Shaping a nanobody against a RelE/ParE family toxin

The target was a type II toxin-antitoxin system RelE/ParE family toxin from an unclassified Aquirufa, possibly one domain of the protein: MTCYKIHSAPLVYAELNGSVLWYNRQAAQLGGHFLKQISNSIGLISQFPHVTYIRYSPQIRCCIISHFPYMIHYQVDEGKQAIYIIAILHMRRKGSER

The starting binder was a 124-residue nanobody: QVQLVESGGGLVQAGGSLRLSCAASGRTSNLLVMGWFRQAPGKEREFVAAIDLSDGSTYYADSVKGRFTISRDNAKNTVYLQMNSLKPEDTAVYYCAANILPILVTDPNSYAYWGQGTQVTVSS

The predicted pose of the binder on its target:
Amino acid sequence: MTCYKIHSAPLVYAELNGSVLWYNRQAAQLGGHFLKQISNSIGLISQFPHVTYIRYSPQIRCCIISHFPYMIHYQVDEGKQAIYIIAILHMRRKGSER
Amino acid sequence: QVQLVESGGGLVQAGGSLRLSCAASGRTSNLLVMGWFRQAPGKEREFVAAIDLSDGSTYYADSVKGRFTISRDNAKNTVYLQMNSLKPEDTAVYYCAANILPILVTDPNSYAYWGQGTQVTVSS
Repeated sequence: MTCYKIHSAPLVYAELNGSVLWYNRQAAQLGGHFLKQISNSIGLISQFPHVTYIRYSPQIRCCIISHFPYMIHYQVDEGKQAIYIIAILHMRRKGSER
Repeated sequence: QVQLVESGGGLVQAGGSLRLSCAASGRTSNLLVMGWFRQAPGKEREFVAAIDLSDGSTYYADSVKGRFTISRDNAKNTVYLQMNSLKPEDTAVYYCAANILPILVTDPNSYAYWGQGTQVTVSS
């Protein structure tokens, strides 16, 4: 089974730090559960880059994170078999700049 | 979709050594940190050691520095904890953990994946 290589912009990870800390203040281990669901979704799209139904443009797809109100925004490069994670955003954030 | 399996636990006399292994399987390509925690009866789970899989940086709890060494294999799917000069106070269930970010590496609340644990018992 071919897995696409995952590339992420550094800003994506910086924004996750705040969410993890916030979730941990709500309940023990909730930040870890949040990261687990993100990791599982990244794994899914690395194997099945076109499994998602939500699409903002011909080049940008979204994967909903199970149990959390977040979406992964990503692009697929078929020639390089690569996925570029553009953003991981709370669903109430509307396509705003980071 | 990541599974962690620990091995290498057991009974050892004080002053002895053990080597724990943690094998990661499944969709492991986005893991960036692996580490070890331990929990003695009646106590909270505490940090032991971690390694950043991207650059090899290591982190240790003060109680184990100089005695324990964390390392990884070339494929970055298995991490090892070499435990030397073991003391009765090291007796605990040792848990492997893994994460997608190298943040809060000493905080068990921030790890995405956990193993089932392996018992280490150090007798006098």

The site was mostly helical. The binder's CDR3 lay across the target between Y13 and S39, while its CDR1 reached the target's S39, I42, G43 and Q47. Numbering runs sequentially along each chain, without an antibody scheme. All structures and binding effects here are predicted by computation, and none was measured.

The first candidate, I100T+S110Y, was strongly disfavored by the calculation, and no reliable pose emerged. The binder's I100 had rested against the target's L35, I38 and S39, and its S110 had hydrogen-bonded to the target's N24. Threonine offers less nonpolar surface and tyrosine needs far more room, so either could have been responsible.

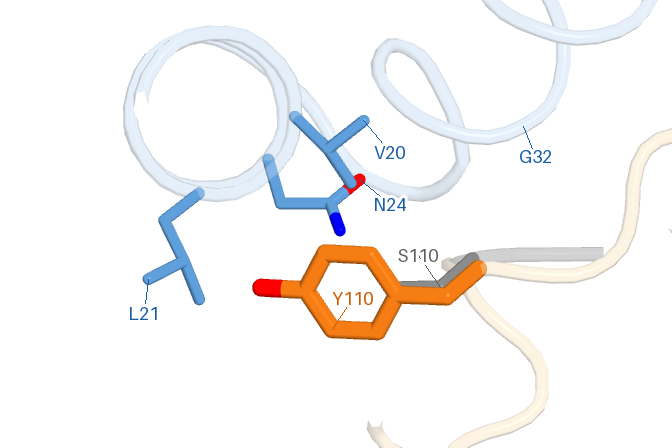
S110Y laid onto the starting pose near the target's V20, L21, N24 and G32, with the old side chain gray, the new one orange and target residues blue. Dashes in these pictures mark polar contacts in a single prediction; a bond that most other predictions lack is treated as absent in the text.

The calculation favored R27M+N30L+L104Y, which became the current lead. In CDR1, methionine stayed against the target's G43 but lost the hydrogen bond to Q47, and leucine gave up bonds to S39 while touching I6 as well as I42. In CDR3, tyrosine left the target's L21, lay against N17 and V20, and hydrogen-bonded to the N17 backbone. The gain could not be assigned to any one change.

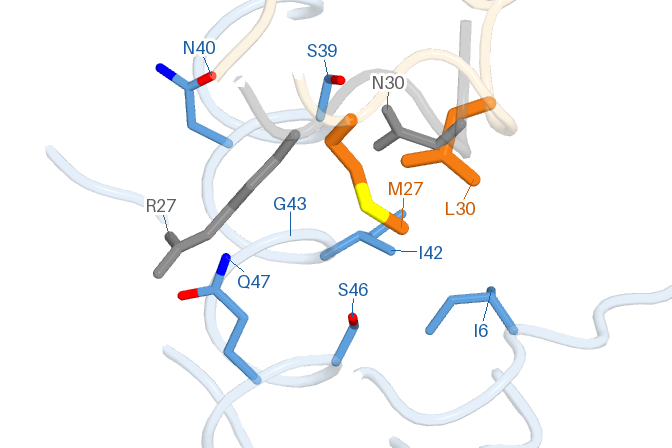
R27M+N30L beside the target's I6, S39, I42, G43 and Q47.

The reversal M27R was disfavored. Arginine regained its bond to the target's Q47 and still touched G43, so the contacts did not explain why methionine did better in this setting.

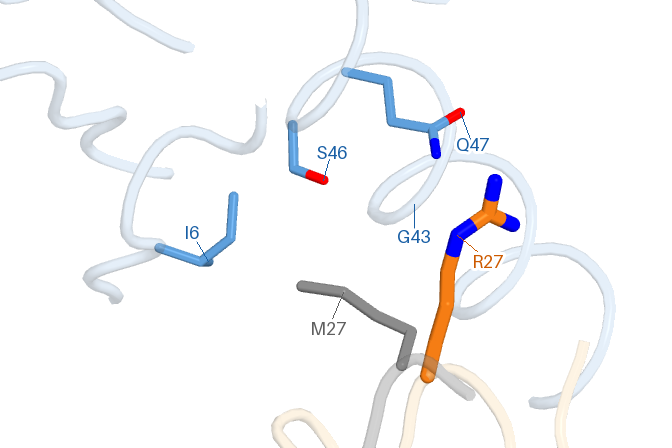
M27R near the target's G43, S46 and Q47.

I103Q was heavily disfavored. The binder's isoleucine had covered the target's N17 and V20, whereas glutamine met I6 in a shifted pose. Losing a nonpolar contact may have loosened this lead's placement.

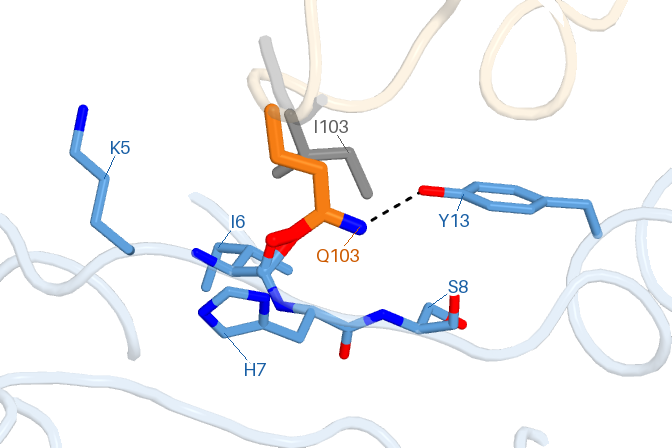
I103Q near the target's I6 and Y13, with the old binder laid onto the new pose.

With L30H, the calculation had no real preference, and the lead kept leucine. Histidine held on to the target's I42, lost I6, and hydrogen-bonded to the side chain and backbone of S39. The polar gain seemed to balance the lost packing.

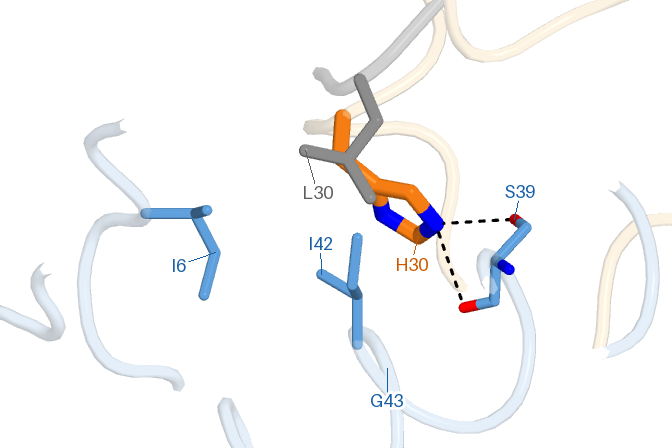
L30H beside the target's I6, S39 and I42.

A112V was strongly disfavored and left the binder without a dependable placement. Alanine had fitted against the target's L35 and K36, where a branched side chain may have been awkward to accommodate.

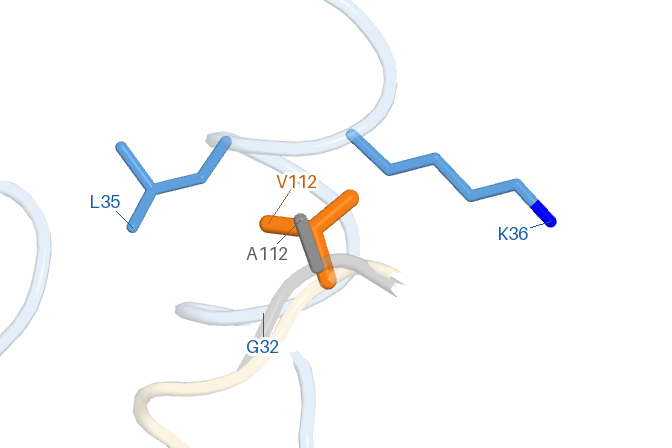
A112V laid onto the lead's pose near the target's G32, L35 and K36.

The calculation also sharply disfavored N109D, returning no trustworthy pose. The binder's N109 had touched the target's A28 and Q29, hydrogen-bonding to the Q29 backbone and, through its own backbone, to G32. Aspartate has a similar shape but is charged and lacks a side-chain donor, a likely mismatch for this loop.

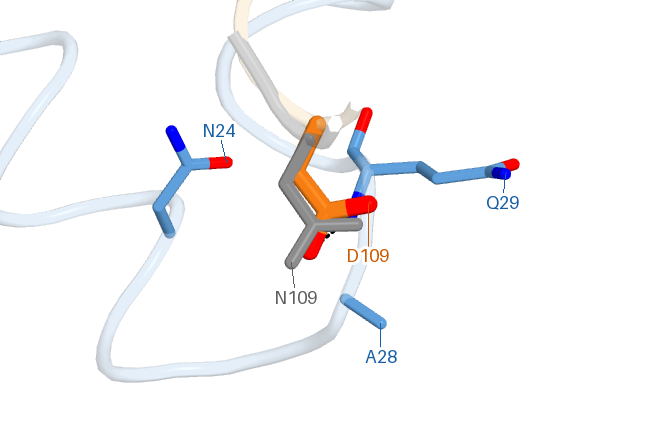
N109D near the target's N24, A28 and Q29.

L101K+S110D was disfavored by a wide margin, with the complex left uncertain. One charge replaced a leucine lying against the target's Y13 and L16, and another replaced the serine bonded to N24. Burying either could have been costly.

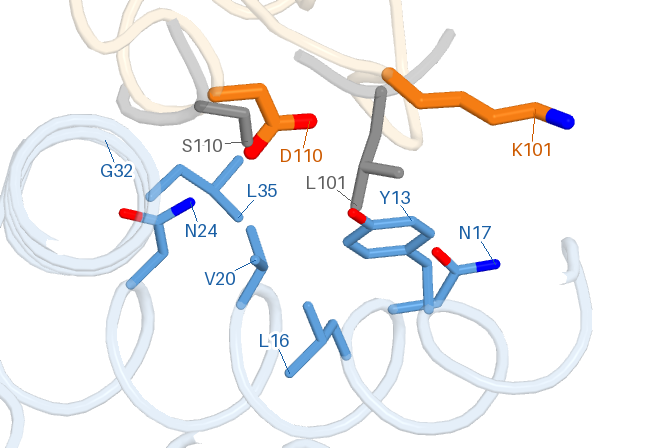
L101K+S110D laid onto the lead's pose near the target's Y13, L16 and N24.

Y104N was strongly disfavored. Asparagine only grazed the target's N17, V20 and L21 and lost tyrosine's bond to the N17 backbone, while the binder's I100 lost contact with the target's L35. The shorter side chain apparently lacked the ring's reach and surface.

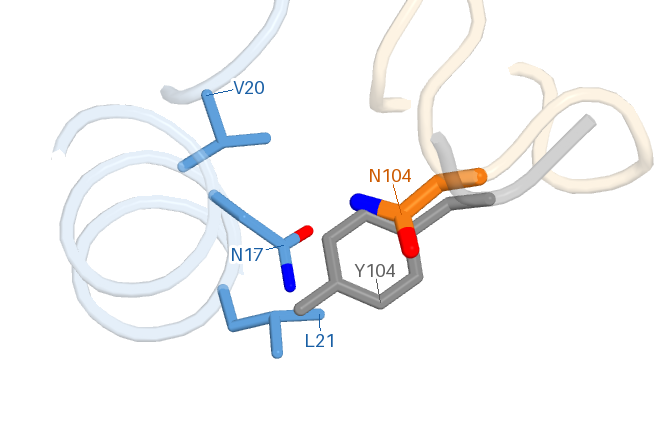
Y104N beside the target's N17, V20 and L21.

The calculation heavily disfavored I100L+N109Y+S110T and found no convincing pose. These changes reshaped the side chain facing the target's L35 and I38, put a ring by its Q29 loop, and added a methyl group near N24. Their effects could not be separated.

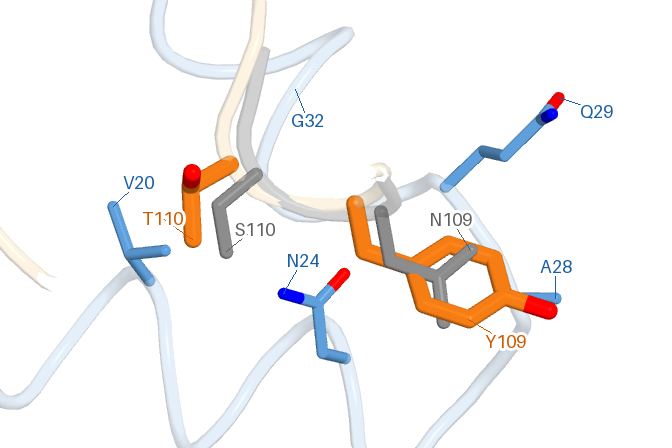
N109Y+S110T laid onto the lead's pose near the target's N24, A28, Q29 and G32.

M27R+L30H was favored and became the current lead. Arginine both touched and hydrogen-bonded to the target's Q47, while histidine bonded to S39 and retained leucine's contacts with I6 and I42. Singly, the first change had been disfavored and the second neutral, suggesting that the two helped seat each other.

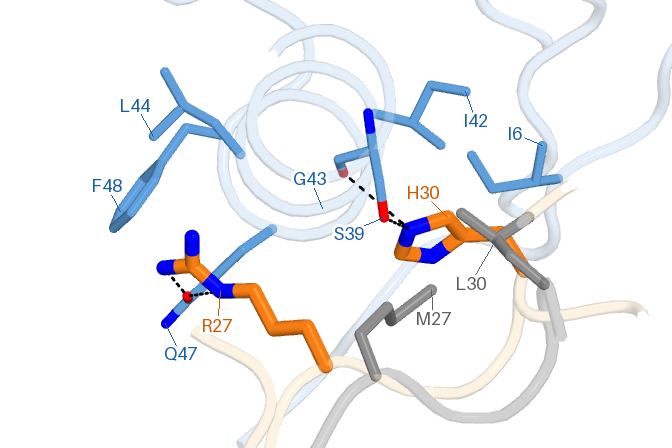
M27R+L30H along the target's I6, S39, I42, G43 and Q47.

On this lead, the calculation favored I103Q, and it was carried forward. Glutamine stayed against the target's N17 but gave up V20, while the binder's L101 gained contacts with the target's N17 and L35. The same change had earlier shifted the pose, so the revised CDR1 may have held the binder steady enough for CDR3 to resettle.

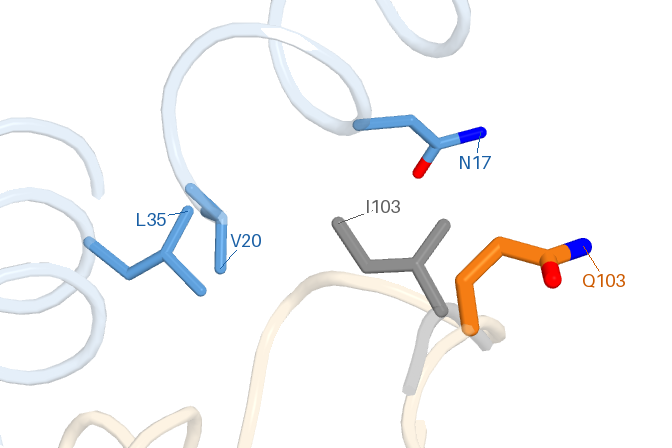
I103Q beside the target's N17, V20 and L35.

Y113K was strongly disfavored, and its placement was unresolved. Tyrosine had lain against the target's K36 and S39 and hydrogen-bonded to S39 and N40. Lysine removed the ring and probably brought a positive charge close to the target's K36.

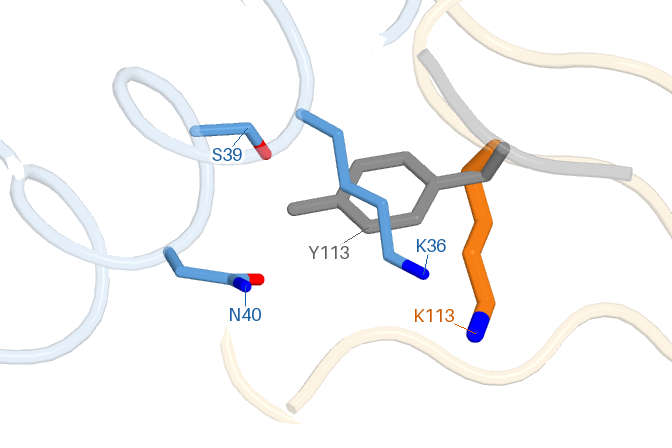
Y113K near the target's K36, S39 and N40.

A112I was disfavored. Isoleucine still touched the target's L35 and K36, and the binder's S29 gained a bond to the target's Y4 backbone. However, the binder's I100 lost the target's I38, and its Y104 lost both V20 and the N17 backbone bond. The added bulk seemed to displace CDR3, although size alone could not explain why valine had fared worse on an earlier lead.

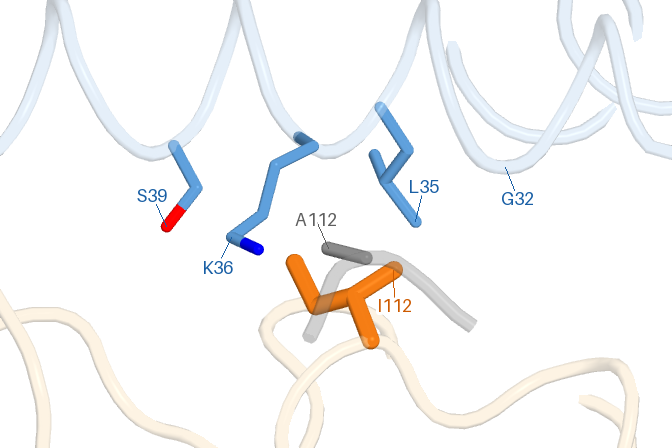
A112I beside the target's G32, L35 and K36.

The calculation disfavored Y104L+S110H+Y113D. Leucine touched the target's L21 in place of N17 and V20. Histidine traded the N24 bond for one to N17 and met V20 and L21, while aspartate formed a salt bridge with the target's K36. Together, these new contacts apparently did not repay the loss of two tyrosines and the serine.

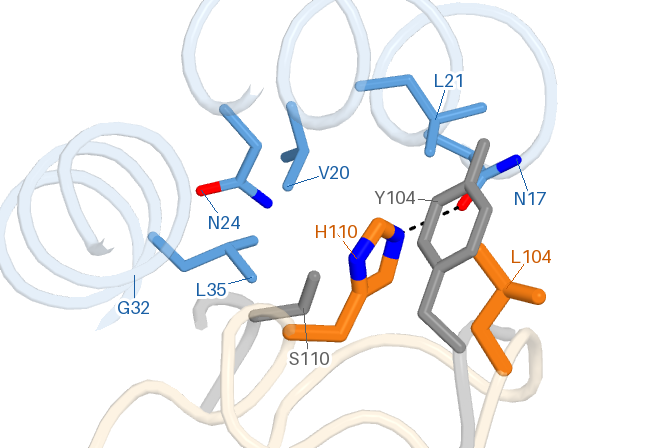
Y104L+S110H near the target's N17, V20, L21 and N24.

N99G was disfavored, although asparagine had only brushed the target's L35 and glycine made no lasting contact. The binder's S29 and H30 found new partners, but H30 lost a bond to the target's S39, I100 lost the target's I38, and Q103 lost the target's N17. The binder's N99 may have helped hold the loop in shape.

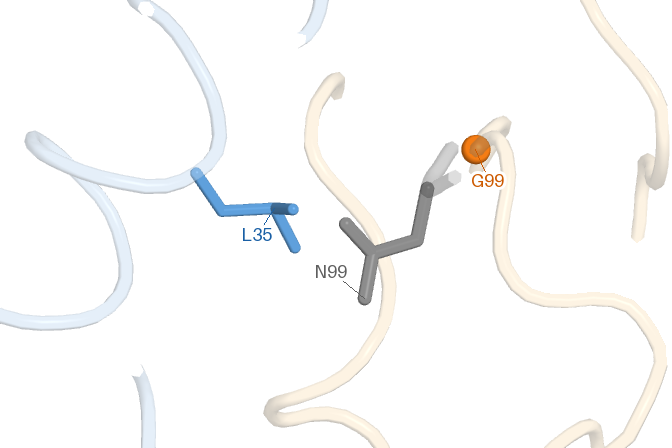
N99G near the target's L35.

L31K+L101F was strongly disfavored and yielded no credible pose. The binder's L31 had scarcely reached the target's S39, while its L101 had nestled among the target's L16, N17 and L35. Crowding by phenylalanine was plausible, but the new charge could also have mattered.

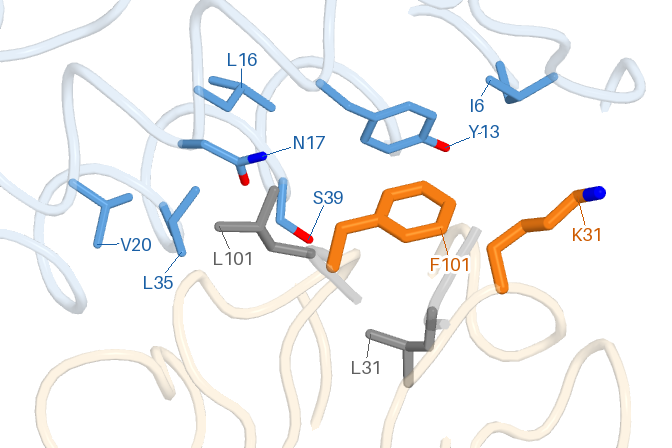
L31K+L101F laid onto the lead's pose near the target's L16, N17, L35 and S39.

The best design differed from the start by N30H+I103Q+L104Y. The calculation strongly favored it over the start, and its interface was predicted with confidence: QVQLVESGGGLVQAGGSLRLSCAASGRTSHLLVMGWFRQAPGKEREFVAAIDLSDGSTYYADSVKGRFTISRDNAKNTVYLQMNSLKPEDTAVYYCAANILPQYVTDPNSYAYWGQGTQVTVSS

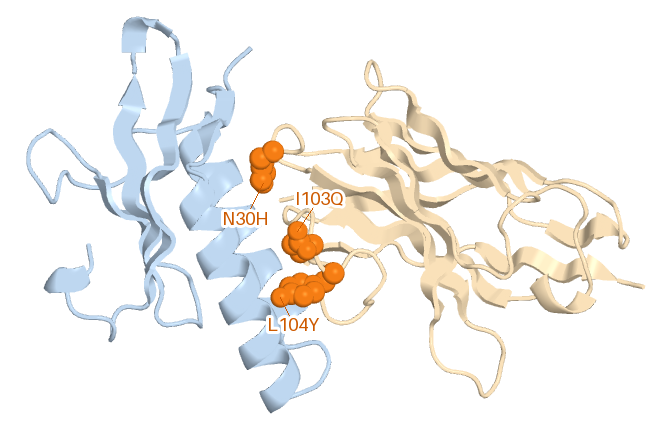
The whole final complex, with the target pale blue, the binder pale orange and side chains that differ from the start as orange spheres.

Against this target, the predictions favor a nonpolar center with well-placed hydrogen bonds around it. The binder's I100 and L101 covered the target's L16, L35 and I38, and its S110 bonded to the target's N24. Every candidate altering these three was disfavored, though none tested them singly. Single changes supported the binder's Y104 at the target's N17 and V20, a neutral N109 at the Q29 loop, a small A112 against L35 and K36, Y113 by S39 and N40, and N99 as a likely loop support.

In CDR1, the predictions favor R27 and H30 together, reaching the target's Q47 and S39, and they favored the binder's Q103 only with that pair present. They argue against a charge at binder position 109, lysine at 113, branching at 112, a short polar side chain at 104 and glycine at 99.